The target is a winged helix-turn-helix DNA-binding protein from Streptosporangiaceae.

Target sequence: MTSDGDHPGRHSWTFLSNHAHVLACLDRDPDATMREVAAQVGITLRGVQAIVADLAREGYVHVERQGRRNHYTVLRDRPLRHPLERHASVGGLLGALRPEQAAHRADVG

Starting nanobody, numbered sequentially: QVQLVESGGALVQPGGSLRLSCAASGFISSDATFRWYRQAPGKEREWVAGMLLLGGIISYEDSVKGRFTISRDDARNTVYLQMNSLKPEDTAVYYCNVRQGRRYWGQGTQVTVSS

All structures and effects described here are computed predictions and may not reflect real binding.

Problem: Is binding predicted to suffer with S29D in the binder's CDR1?

Solution: Yes, predicted binding declines. S29 only grazes target A102, yet with aspartate the binder cannot be placed reliably. So faint a contact does not explain the loss.

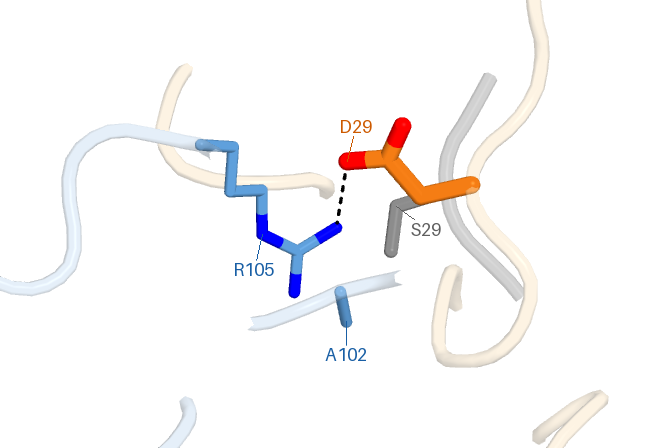
S29D near target A102 and R105, with the old side chain gray, the new one orange and target residues blue. Throughout, dashed lines are the polar contacts of just the one model drawn; the text goes by what most predictions agree on, which may be fewer bonds.

Problem: Is S30V/L52Y an improvement over the starting design?

Solution: Yes, a predicted improvement, and it becomes the current lead. In CDR2, Y52 keeps leucine's packing against target R28 and Q40 and adds a hydrogen bond to R28. In CDR1, position 30 trades glancing contacts with target P99 and Q101 for one with E100. The hydrogen bond plausibly helps, but this trial cannot separate the substitutions.

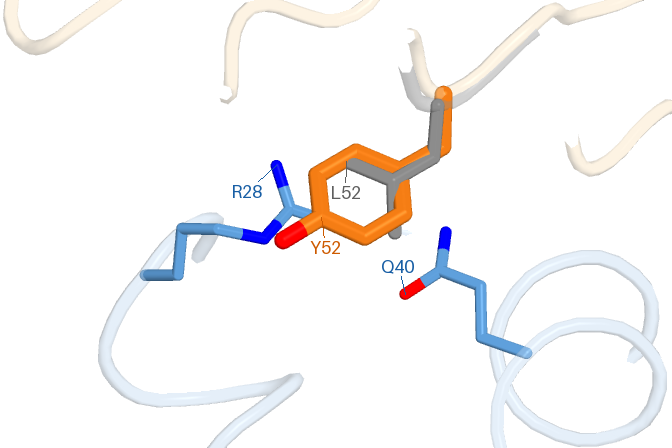
L52Y beside target R28 and Q40.

Problem: Would you expect Y52E to bind more tightly or more loosely than the current lead?

Solution: Far more loosely, by prediction. The ring that lies against target R28 and Q40 is gone, and no dependable binding arrangement emerges. A negative charge near arginine apparently cannot replace it.

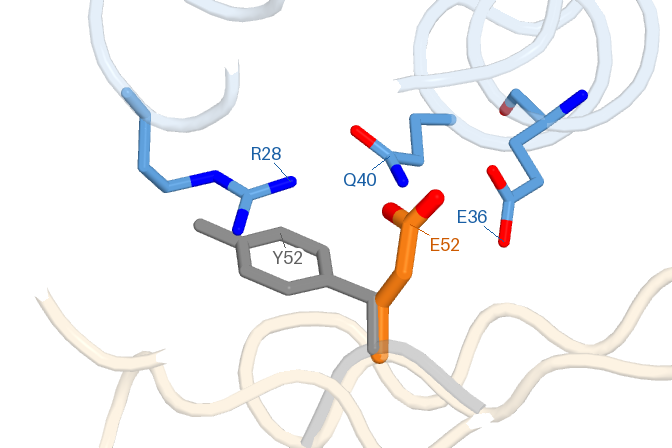
Y52E overlaid on the earlier pose, with target R28, E36 and Q40.

Problem: Is predicted binding increased, decreased or unchanged by F27I/D31R?

Solution: Greatly decreased. In the current lead's CDR1, F27 rests on target Q101, while D31 lies against target R28 and P99 and hydrogen-bonds to R28 through the backbone. The variant's placement is uncertain. Arginine may repel R28, though losing the phenylalanine could also matter.

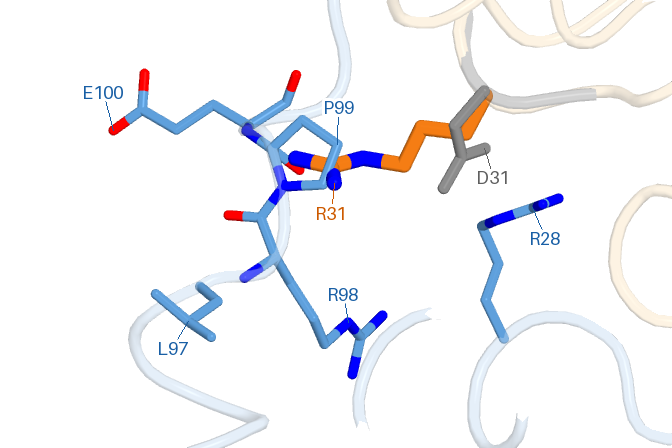
D31R overlaid on the earlier pose, near target R28 and P99.

Problem: Does S29Y bind more tightly than the current lead in the model?

Solution: No, much less tightly. Binder S29 merely brushes target Q101, and the tyrosine variant finds no convincing fit. Perhaps the substitution disturbs the shape of CDR1.

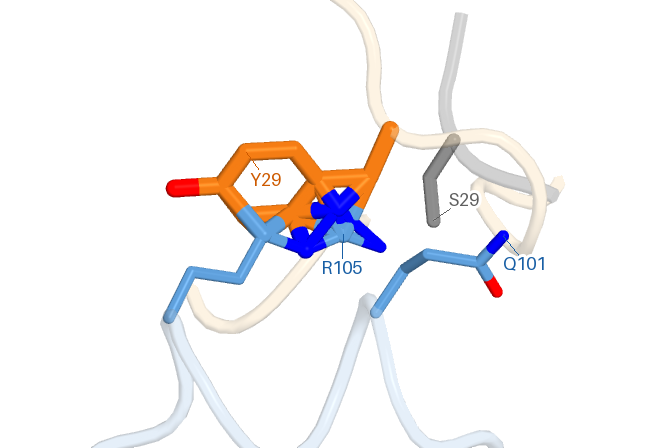
S29Y near target Q101 and R105.

Problem: Is binding lost with Y52T?

Solution: Yes, predicted binding falls steeply, leaving the complex poorly defined. Threonine has a hydroxyl too, but is probably too short to reproduce tyrosine's contacts with target R28 and Q40.

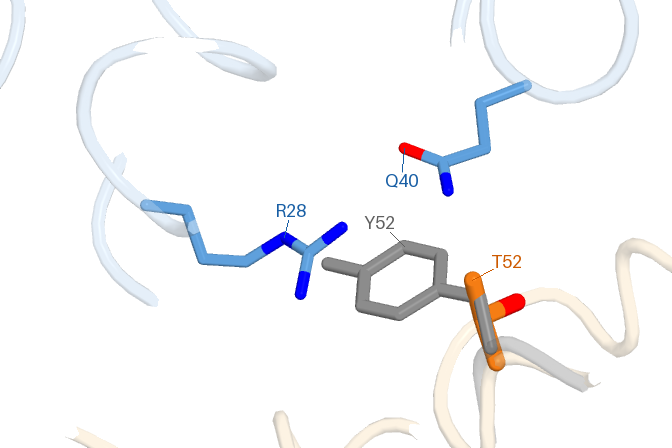
Y52T overlaid on the earlier pose, with target R28 and Q40.

Problem: Does Y52H/S59R improve on the current lead?

Solution: No, it is a large predicted step backward, with no reliable placement. Histidine may not reach target R28 as tyrosine does, and arginine may crowd the spot where binder S59 meets target E36, despite the complementary charge. Either could be responsible.

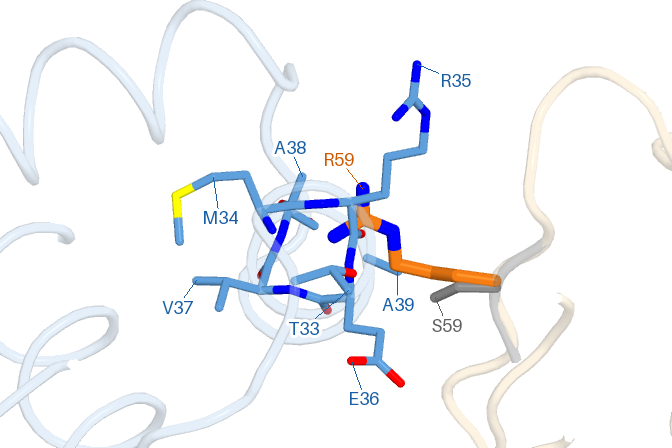
S59R overlaid on the earlier pose, near target R35, E36 and A39.

Problem: Would you say G101R binds more tightly or more loosely than the current lead?

Solution: More tightly, in the prediction, and it is carried forward. This CDR3 glycine has no lasting target contact, whereas arginine reaches target A106. Alanine's side chain is uncharged, so the gain may come from added packing.

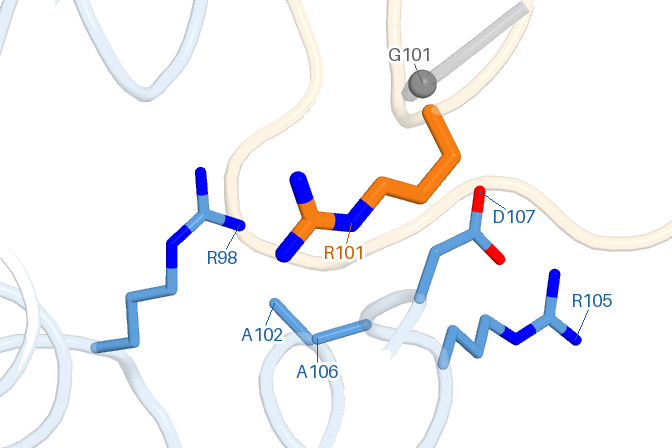
G101R near target A102, R105 and A106.

Problem: How would you classify the effect of G50E on predicted binding?

Solution: Sharply decreased. G50 in CDR2 sits just within reach of target E36, and the variant has no trustworthy pose. Glutamate probably brings both bulk and a repelling charge too near E36.

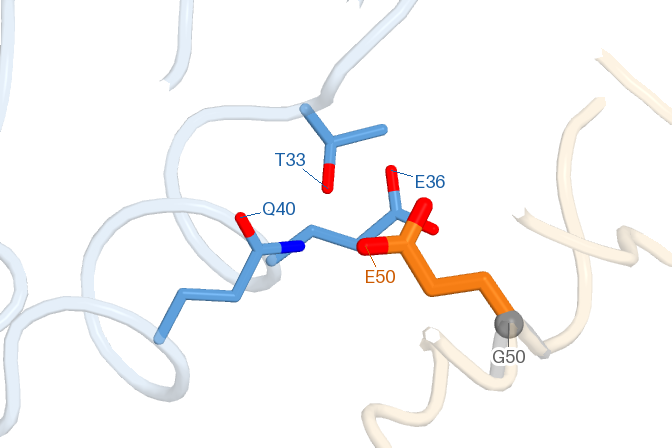
G50E overlaid on the earlier pose, with target T33, E36 and Q40.

Problem: Does S59A bind more tightly than the current lead?

Solution: Yes, it is predicted to, and the substitution is kept. Both serine and alanine sit against target E36. The contacts show no clear cause, but this CDR2 site seems to suit a small side chain without a hydroxyl.

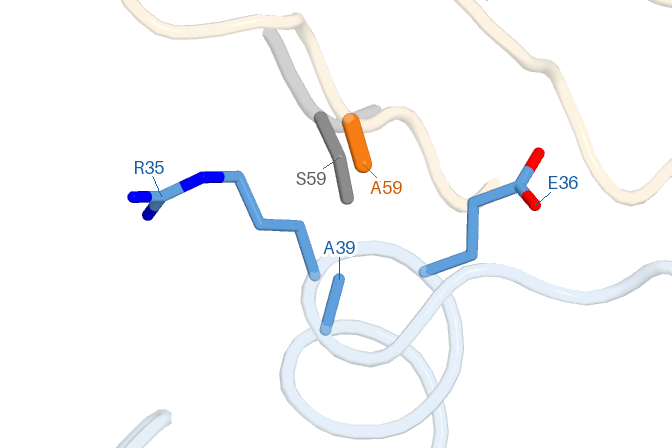
S59A beside target R35, E36 and A39.

Problem: Is binding lost with D31S/Y52R?

Solution: Yes, modelled binding drops heavily, and the binder's position becomes uncertain. Both original residues touch and hydrogen-bond to target R28. Removing an acid and adding a base there may be electrostatically unfavorable, though their separate costs are unknown.

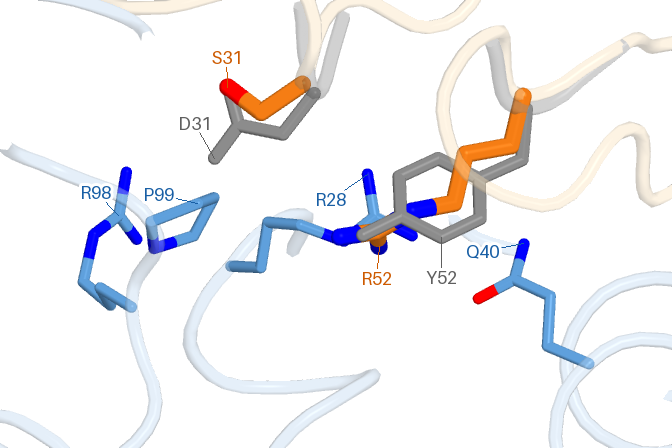
D31S/Y52R overlaid on the earlier pose, near target R28, Q40 and P99.

Problem: Is A59I/R103H an improvement over the current lead?

Solution: No, it is a major predicted setback, without a credible docking arrangement. Isoleucine may be too bulky where alanine meets target E36. Histidine, shorter and mostly neutral, is unlikely to keep the salt bridge from CDR3's R103 to target D31. The trial isolates neither effect.

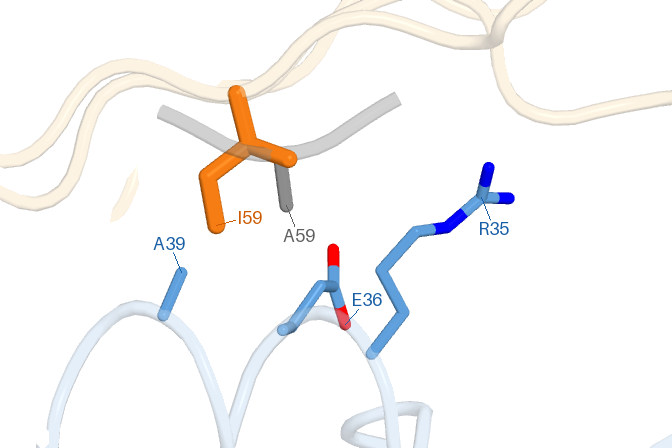
A59I beside target R35, E36 and A39.

Problem: Should we expect tighter or looser binding from D31L/Y52A?

Solution: Much looser predicted binding than the current lead's. The original pair covers target R28, Q40 and P99, and the variant cannot be positioned with confidence. Losing the charge, the ring or both may undo the hold on R28.

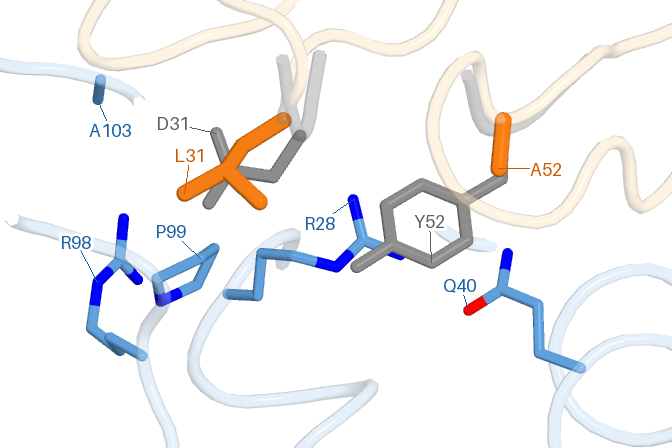
D31L/Y52A overlaid on the earlier pose, near target R28, Q40 and P99.

Problem: Does S29A leave predicted binding increased, decreased or unchanged?

Solution: Greatly decreased. Neither residue holds a steady contact with the target, yet the binder shifts. Its W47 and A59 gain contact with target A39, and its R99 forms a salt bridge with target D29. However, target R28 loses its packing with binder D31 and its hydrogen bond with binder T33, while binder R35 leaves target D31. Serine may therefore act indirectly, by shaping CDR1.

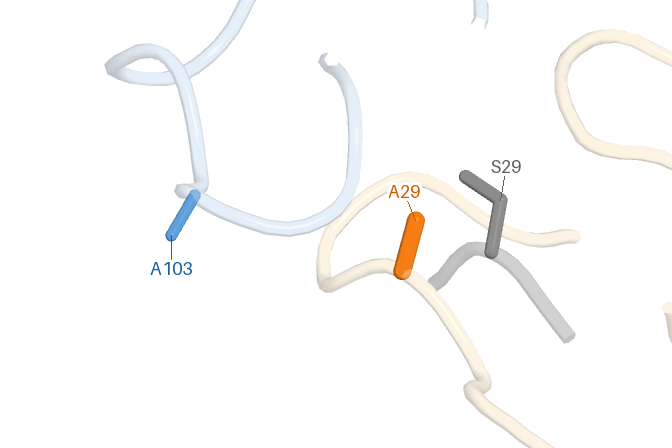
S29A near target A103.

Problem: Does the reversion Y52L bind more tightly than the current lead?

Solution: No, less tightly, as modelled. Leucine keeps target Q40 but loses both packing and hydrogen bonding with R28, and binder R99 loses contact with target D29. This suggests that tyrosine itself contributes to the earlier paired gain.

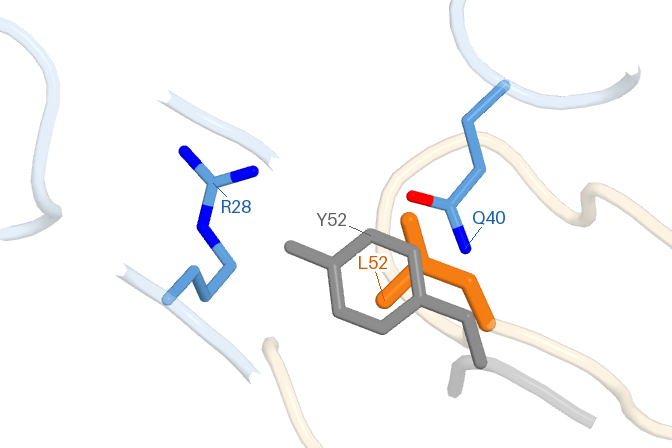
Y52L beside target R28 and Q40.

Problem: Is binding lost with F27S/I57V?

Solution: No, predicted binding is about preserved, though the current lead stays. Valine covers target A39 and Q40 as isoleucine does, and serine gives up only a faint contact with target A103.

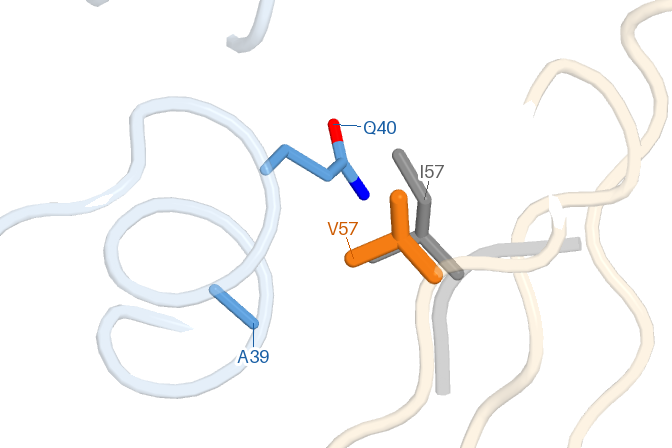
I57V beside target A39 and Q40.

Problem: Is Y52F an improvement over the current lead?

Solution: No, it is a large step backward in predicted binding. The ring still lies against target R28 and Q40, but the hydrogen bond to R28 disappears, as does binder R99's contact with target D29. Only the hydroxyl is removed, which points to its importance.

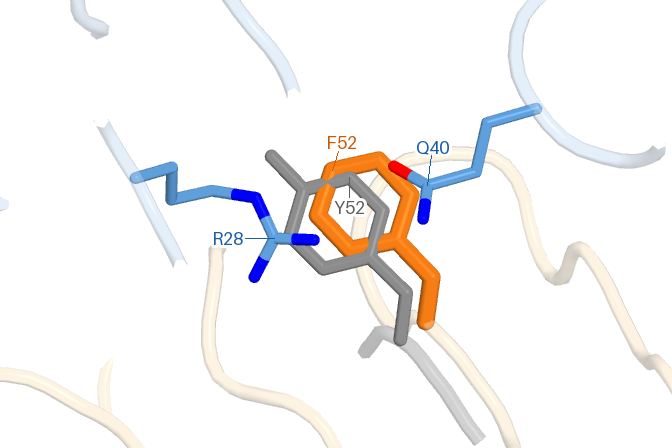
Y52F beside target R28 and Q40.

Problem: Can you tell whether Y52V binds more tightly or more loosely than the current lead?

Solution: More loosely, by prediction. Valine retains only target Q40. Binder L54 gains contact with target P99, but binder D31 stops packing against target R28, binder T33 loses its hydrogen bond there, and binder R99 leaves target D29. The contacts do not explain why valine and leucine cost less than phenylalanine.

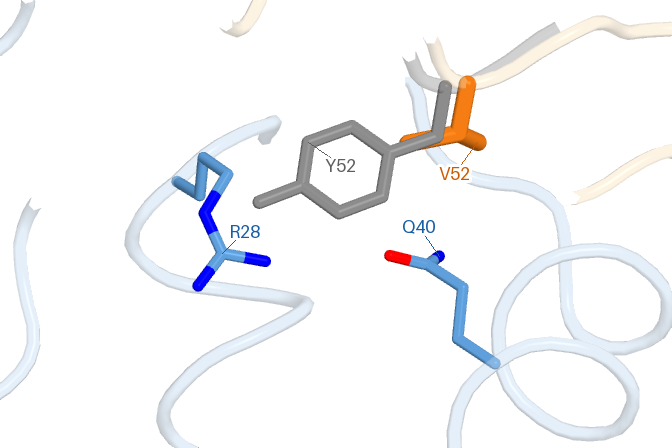
Y52V beside target R28 and Q40.

The best design overall carries S30V/L52Y/S59A/G101R. It is predicted to bind far better than the start, with moderate confidence in its interface.

Final sequence: QVQLVESGGALVQPGGSLRLSCAASGFISVDATFRWYRQAPGKEREWVAGMYLLGGIIAYEDSVKGRFTISRDDARNTVYLQMNSLKPEDTAVYYCNVRQRRRYWGQGTQVTVSS

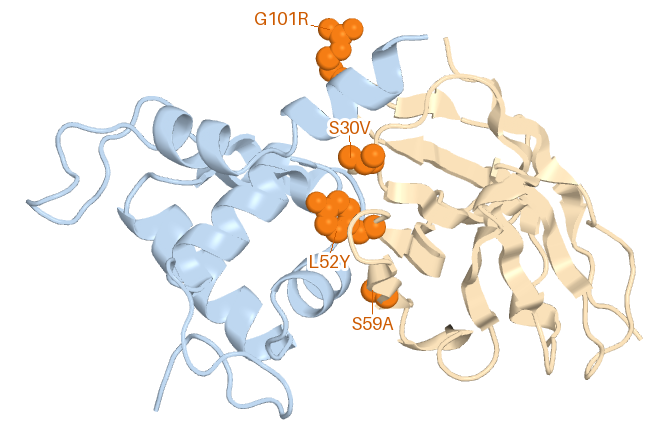
The final complex, with the target pale blue, the binder pale orange and side chains that differ from the start as orange spheres.

The predictions favor a binder that surrounds target R28, using tyrosine at 52 for both ring and hydroxyl, supported by binder D31 and T33. Along the target helix bearing E36, A39 and Q40, they favor glycine at binder position 50, alanine at 59 and a branched hydrophobic residue at 57, alongside framework W47. Arginine at binder position 101 appears to add useful reach.

Salt bridges complete the modelled interface, though none is tested alone: binder R35 pairs with target D29 and E36, binder R99 and R103 with target D31, and binder D62 with target R35. The predictions argue against replacing binder S29 or Y52 and against glutamate at 50. Less certainly, since the evidence comes from paired substitutions, they disfavor bulk at 59 and positive charge beside target R28.